# Design review of a minibinder against cerato-platanin

This site on cerato-platanin, from Polyporales, posed a problem of polar recognition. Its loops, strands and helices presented aspartates, serines, threonines and tyrosines, with few purely hydrophobic side chains. Such groups are well served by water, and a binder has to compensate for the water it displaces.

Target sequence: MHFSIGLRTAALLAALPASLAAQYHLSVSYDSVYDNYDSSVNTVACSSKLRSMGFDTLGSIPTFPNIGGAMLVSKSGSDNCGTCWKLEYNNRTVAVLVIDSTDDGFNISKDAYIKLDSMSTGRLEASATEVSVSDCGL

Starting binder, 89 residues: ESRREARERRLRQLAALLAEIERLVAELERSGAPPGDLQQAKNQESQLRRKYRGFRDGDDDGDDALEYARNLVPRMRKTIADLRRELAA

The two are predicted to dock like this:
């Protein structure tokens, strides 16, 4: 008997928790301020986190323009600054780096938004899951 | 110019820029801007208002708020001008 059902089950359970993250349903809007390559990081709530990572303009962020603000950022020192989130709408996805606050959901670059849907309404409901920062080029 | 006088001058400048952004957002709405562009402008107004309150309450020197507002006003004016040209065509 070289097969242990318990061992394979334990291995699958360990892998599942590591690969499953909480999924939220929230609004997504766009803002072309985040498409401006030369914009200073001093204009966004997460400026000190971004500077600590060596970024001084939005364009210097590796995943630019896949960036935006999130309601999860309550202040400039928020632990949600510099987190990476996969947004999904109608089987389309985009991973964005959180660099700013916003009043509701996510507010992302135009270029990131159009990966999910057209700009006809300017607001959509998406699922959001935190992912590894490597998915945002970090 | 004293530190207090510089702060009061910056606060007046920022209040004037916030008032201008509020006016431009209302103009975008009246001009029939696409819903996404209007929502973007409303988000920008809300963010500037948040920065204004933070500076008004004595927490910083307002450089980030002023830089944000000064970059935003000419862009929003250009957006309105472009929208009006499109509607007139």
């Amino acid at each position: 008997m070289h097969f242990s059902i318990g061992l394979r089950t334990a291995a699958l359970l360990a892998a599942l928790p590591a690969s499953l993250a909480a999924q939220y349903h929230l609004s997504v809007s766009y803002d072309s301020v985040y498409d401006n390559y030369d914009s200073s990081v001093n204009t966004v709530a997460c400026s000190s986190k971004l500077r600590s990572m060596g970024f001084d303009t939005l364009g210097s962020i590796p995943t630019f323009p896949n960036i935006g603000g999130a309601m999860l950022v309550s202040k400039s020192g928020s632990d949600n600054c510099g987190t990476c989130w996969k947004l999904e709408y109608n089987n389309r996805t985009v991973a964005v780096l959180v660099i700013d606050s916003t009043d509701d959901g996510f507010n992302i670059s135009k270029d990131a938004y159009i990966k999910l849907d057209s700009m006809s309404t300017g607001r959509l409901e998406a699922s959001a899951t935190e992912v590894s920062v490597s998915d945002c080029g970090l | 110019e004293s530190r207090r006088e510089a702060r009061e001058r910056r606060l007046r400048q920022l209040a004037a820029l916030l008032a201008e952004i509020e006016r431009l957002v209302a103009e975008l709405e009246r001009s029939g801007a696409p819903p996404g562009d209007l929502q973007q402008a409303k988000n920008q107004e809300s963010q500037l208002r948040r920065k204004y309150r933070g500076f008004r309450d004595g927490d910083d020197d307002g450089d980030d708020a002023l830089e944000y507002a000064r970059n935003l006003v000419p862009r929003m004016r250009k957006t309105i001008a472009d929208l009006r040209r499109e509607l007139a065509a």

All structures and effects on binding described here were computed, and none was measured.

Round 1. Q47Y replaced a glutamine in the binder's second helix that hydrogen-bonded to target D100. The replacement was predicted to make the binder far less potent than the starting design. No reliable binding pose emerged, possibly because the bulky ring could not fit where the slender amide had been.

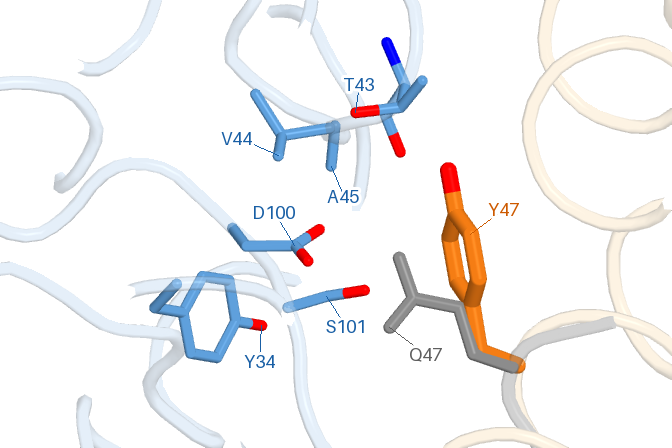
Q47Y laid onto the earlier pose, with the old side chain gray, the new one orange, and target residues including Y34, T43 and D100 blue. Here and below, any dashes link polar atoms that lie close in one sampled model; only those that persist from model to model count as bonds in the text.

Round 2. E67L changed a third-helix glutamate that rested against target T43. The variant was expected to fall short of the starting design. Its placement was uncertain, but a hydrophobic leucine may have suited this polar patch poorly.

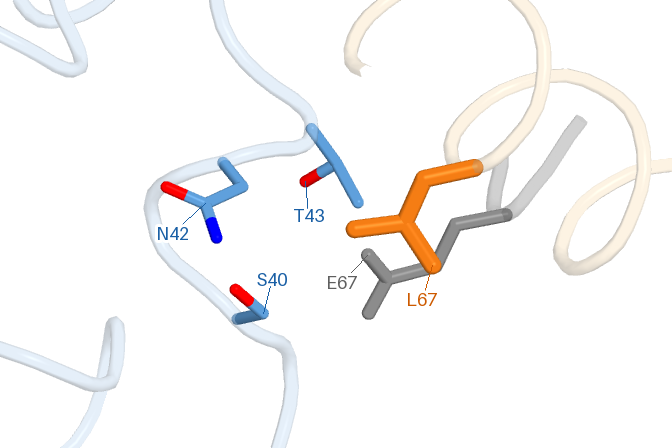
E67L beside target S40, N42 and T43.

Round 3. S46P removed a second-helix hydroxyl that hydrogen-bonded to target D103. Predicted affinity fell. The complex was poorly defined, plausibly because proline, lacking a backbone amide hydrogen, disturbed the helix that carried most of the interface.

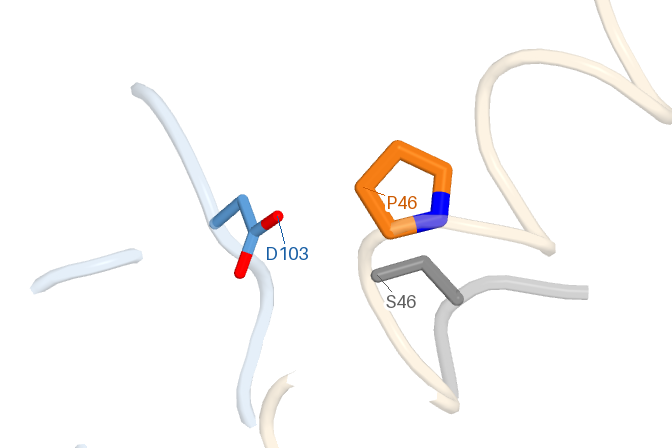
S46P beside target D103.

Round 4. Q47M exchanged the amide bonded to target D100 for a flexible thioether. The modelled binder became less potent than the starting design. It found no dependable pose, perhaps because methionine occupied polar space without supplying comparable hydrogen bonds.

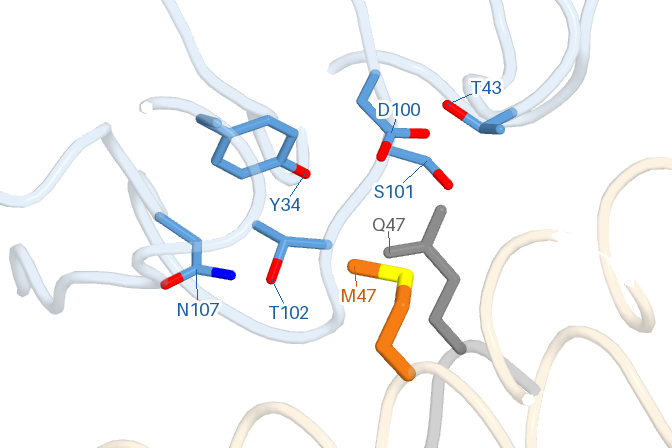
Q47M near target Y34, D100 and T102.

Round 5. G36T added a side chain to a second-helix glycine whose backbone hydrogen-bonded to target Y30. The variant was expected to roughly equal the starting design and was not kept. The backbone bond survived, consistent with its needing no particular side chain. Elsewhere, gains and losses may have cancelled: binder D60 bonded to the backbone of target S76, and binder D64 met target V44 but approached the like-charged D100. Binder Q40 lost contact with target D31 and the S32 backbone, and binder N43 with target S29.

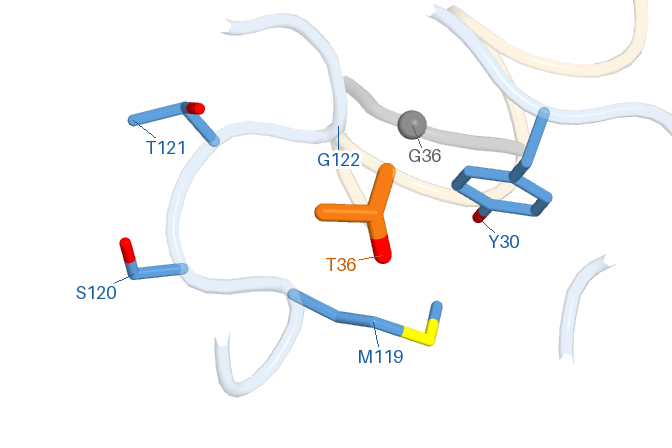
G36T near target Y30, M119 and G122.

Round 6. K51N shortened and neutralized a second-helix lysine that hydrogen-bonded to the backbone of target T43. Computed affinity dropped. No pose was trustworthy, but asparagine probably lacked the reach or charge that suited lysine to this acidic site.

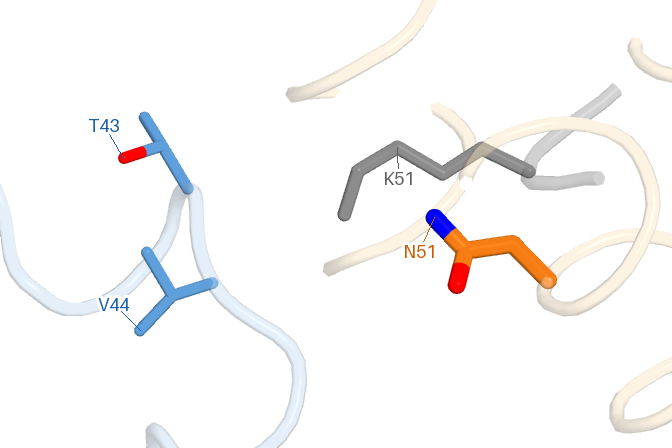
K51N beside target T43 and V44.

Round 7. Q47G removed the side chain that bonded to target D100. The binder was predicted to be about as potent as the starting design, which was retained. Glycine made no consistent target contact, while binder R50 gained a hydrogen bond to the backbone of target S101. That bond may have compensated, and a gap open to water may have cost less than an ill-fitting side chain.

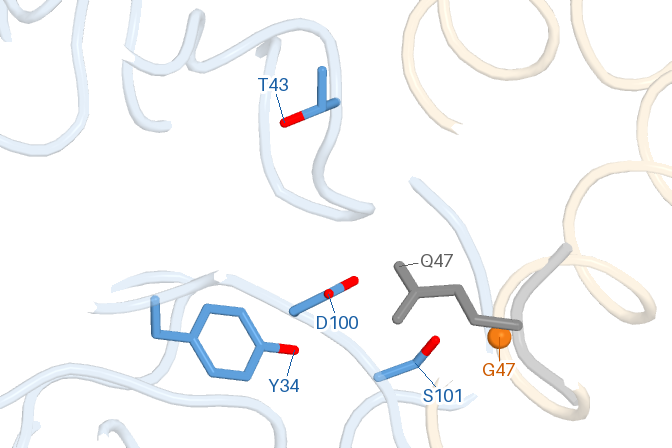
Q47G near target Y34, D100 and S101.

Round 8. Q47V put a branched hydrocarbon in place of the same glutamine, the partner of target D100. The variant was expected to bind more weakly than the starting design. Its pose was unresolved. Unlike glycine, valine may have shielded polar target groups from water while offering them no partner.

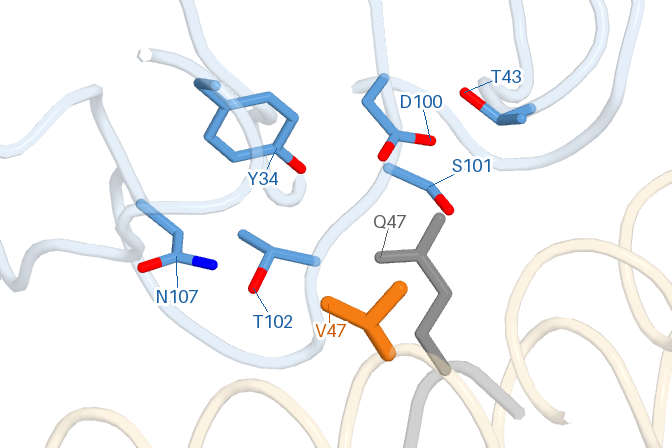
Q47V near target Y34, D100 and T102.

Round 9. R50K replaced a second-helix arginine that hydrogen-bonded to target S101 and formed a salt bridge with target D103. Predicted affinity stayed about where it was, and the replacement was not kept. Lysine only grazed target S101, T102 and D103, suggesting that arginine's bonds had brought little net benefit.

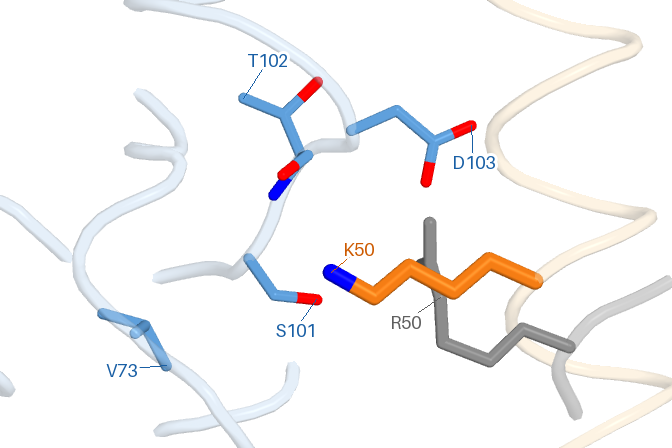
R50K beside target S101, T102 and D103.

Round 10. K51E reversed the charge of the lysine bonded to the backbone of target T43. This was predicted to leave the binder far less potent than the starting design. No credible complex formed. Glutamate could not donate that hydrogen bond, and repulsion from target D100 may explain why it fared worse than neutral asparagine.

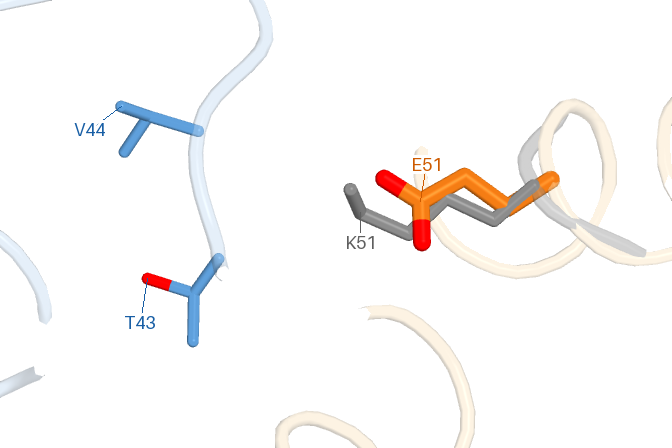
K51E laid onto the earlier pose, beside target T43 and V44.

Round 11. Q44I replaced a second-helix glutamine that lay against target D31 and hydrogen-bonded to it. The variant was expected to trail the starting design. Its contacts could not be assigned, but isoleucine presumably left the carboxylate without a donor.

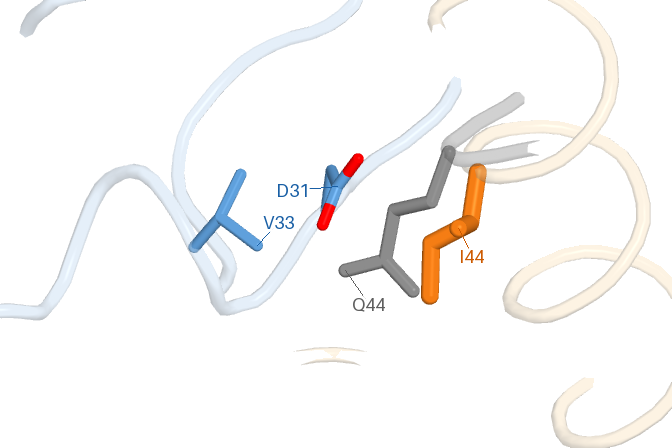
Q44I beside target D31 and V33.

Round 12. Q44H substituted a polar ring for that same amide at target D31. Modelled affinity declined. The pose was again uncertain. Polarity alone was apparently insufficient, and glutamine's reach and flexibility may have mattered too.

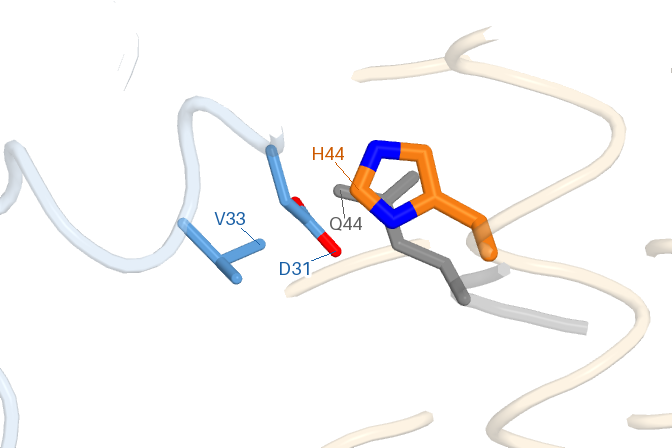
Q44H beside target D31 and V33.

Round 13. Q39G removed a second-helix side chain that leaned on target R123. The binder was predicted to be less potent than the starting design. It took up no well-defined position, which could reflect lost packing or glycine's tendency to loosen a helix.

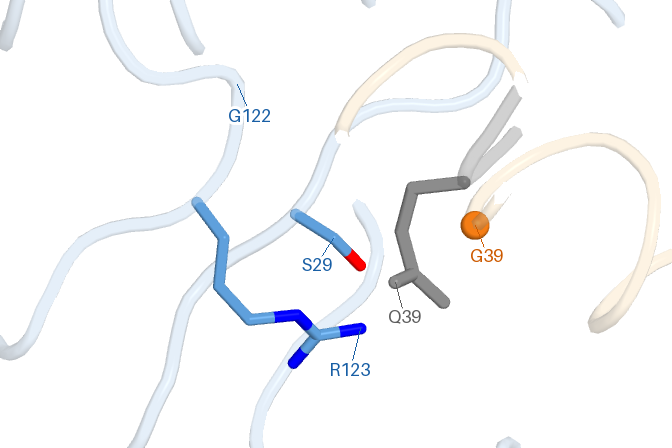
Q39G near target S29, G122 and R123.

Round 14. R50H put a compact ring in place of the arginine bonded to target S101 and D103. The variant was expected to surpass the starting design by a wide margin and became the best design so far. Histidine kept a hydrogen bond to target S101, added one to the T102 backbone, and nestled against S101, T102 and D103. Since arginine and lysine had performed alike, a close fit to this loop probably mattered more than positive charge. Elsewhere, binder N43 traded its bond to target S29 for the G122 backbone, and binder D64 engaged target V44 and A45. Binder S46 lost its bond to target D103, and binder Q40 its packing against target D31.

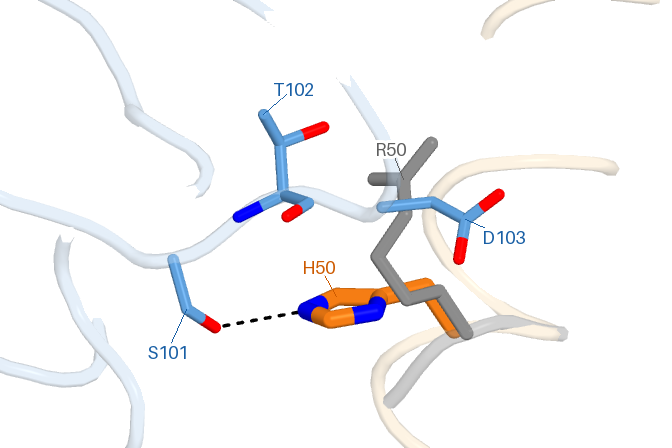
R50H with the old binder laid onto the new pose, beside target S101, T102 and D103.

Round 15. Q47Y was made on the R50H design, where the glutamine hydrogen-bonded to target Y34, D100, T102 and the S101 backbone. Predicted affinity fell steeply. As before, no reliable pose emerged, and tyrosine seemed too large for this polar pocket.

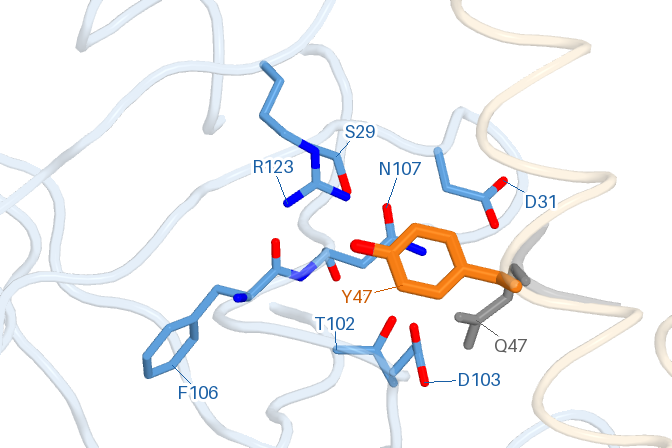
Q47Y laid onto the earlier pose, near target D31, T102 and N107.

Round 16. E67D shortened the glutamate lying against target N42 and T43. The binder was predicted to be about as potent as the R50H design, which was retained. Aspartate kept those contacts, although binder N43 lost its bond to target G122, and binder D64 lost its packing on target T43 and its bond to A45. Set beside E67L, this suggested that polarity or charge mattered more than length.

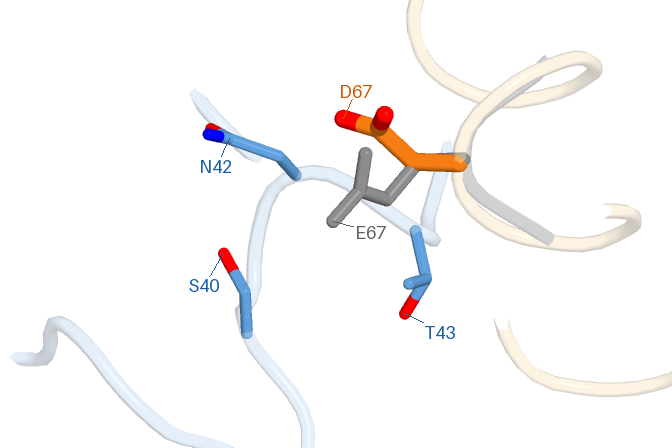
E67D beside target S40, N42 and T43.

Round 17. Q40N shortened a second-helix glutamine that touched target Y30 and S32 and hydrogen-bonded to the latter's side chain and backbone. The variant was expected to surpass the R50H design, making Q40N/R50H the best design so far. Asparagine preserved the hydrogen bonds and the contact with target Y30, while binder N43 lost its bond to target G122 and binder Y68 its packing against target D31. The contacts did not explain the gain, though a shorter side chain may give up less freedom on binding.

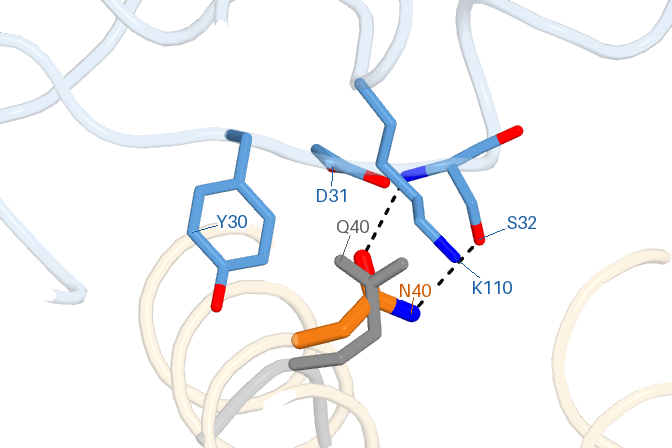
Q40N near target Y30, D31 and S32.

Round 18. L72F enlarged a third-helix leucine that only brushed target V33. Computed affinity fell below that of Q40N/R50H. Phenylalanine did pack against target V33, and binder Y68 and N71 gained contacts with target D31 and S39, respectively, but binder D64 lost its packing against target A45. The ring may have nudged the helix into a less favorable position.

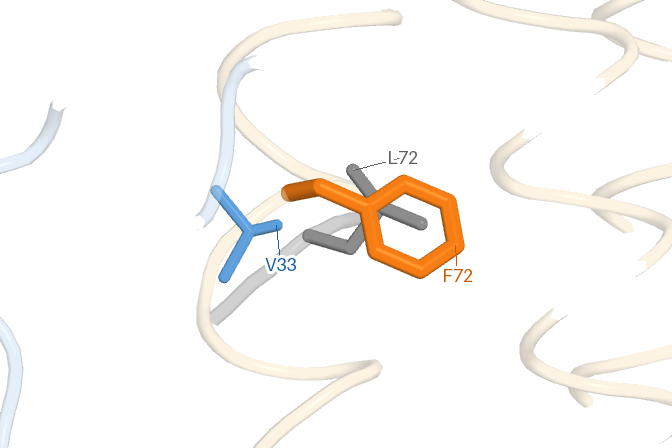
L72F beside target V33.

Round 19. D37E lengthened a second-helix aspartate in marginal contact with target K110. The binder was predicted to be about as potent as Q40N/R50H, and the replacement was not kept. Glutamate made no lasting target contact, so the extra reach apparently added nothing.

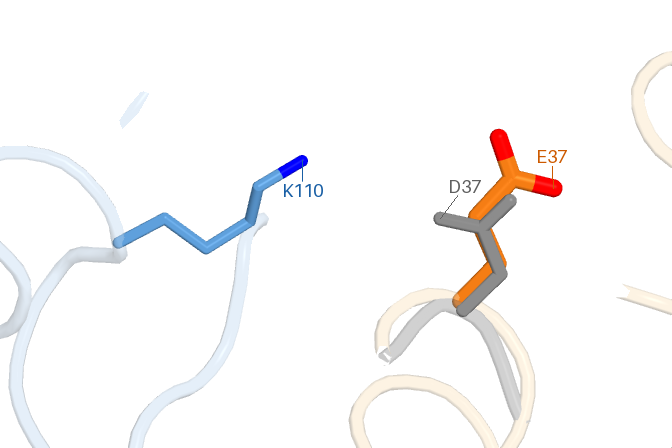
D37E beside target K110.

The best design overall was Q40N/R50H, which had a confidently modelled interface and was predicted to bind far better than the starting design.

Final sequence: ESRREARERRLRQLAALLAEIERLVAELERSGAPPGDLQNAKNQESQLRHKYRGFRDGDDDGDDALEYARNLVPRMRKTIADLRRELAA

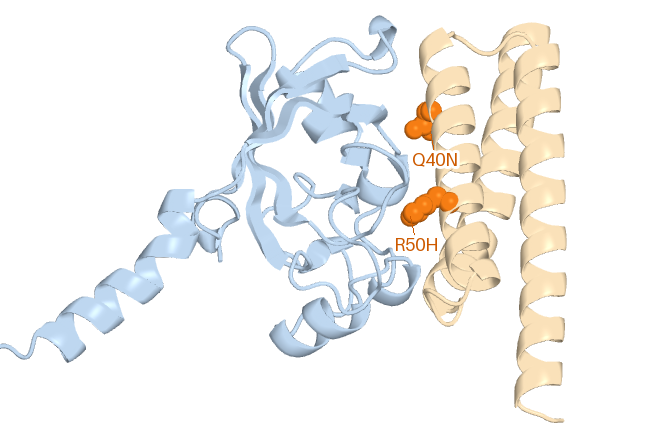
The final complex, with the target pale blue, the binder pale orange, and the Q40N/R50H side chains as orange spheres.

The predictions favored a polar second helix closely fitted to the target. Histidine was preferred at binder position 50, against target S101 to D103, and asparagine at position 40, against target Y30 and S32. They also favored keeping binder Q39 for packing, Q44 for bonding to target D31 and S32, and K51 for its bond to the target T43 backbone and its salt bridge with D100. Binder Q47 supplied a hydrogen-bond network around target Y34 and D100 to T102, although glycine was tolerated there in the starting design. On the third helix, either acidic residue served at position 67, while binder D64, Y68 and R75 contacted the target but were never varied.

The predictions disfavored hydrophobic or bulky replacements at binder positions 44, 47 and 67, proline at 46, glycine at 39, phenylalanine at 72, and loss or especially reversal of the charge at 51.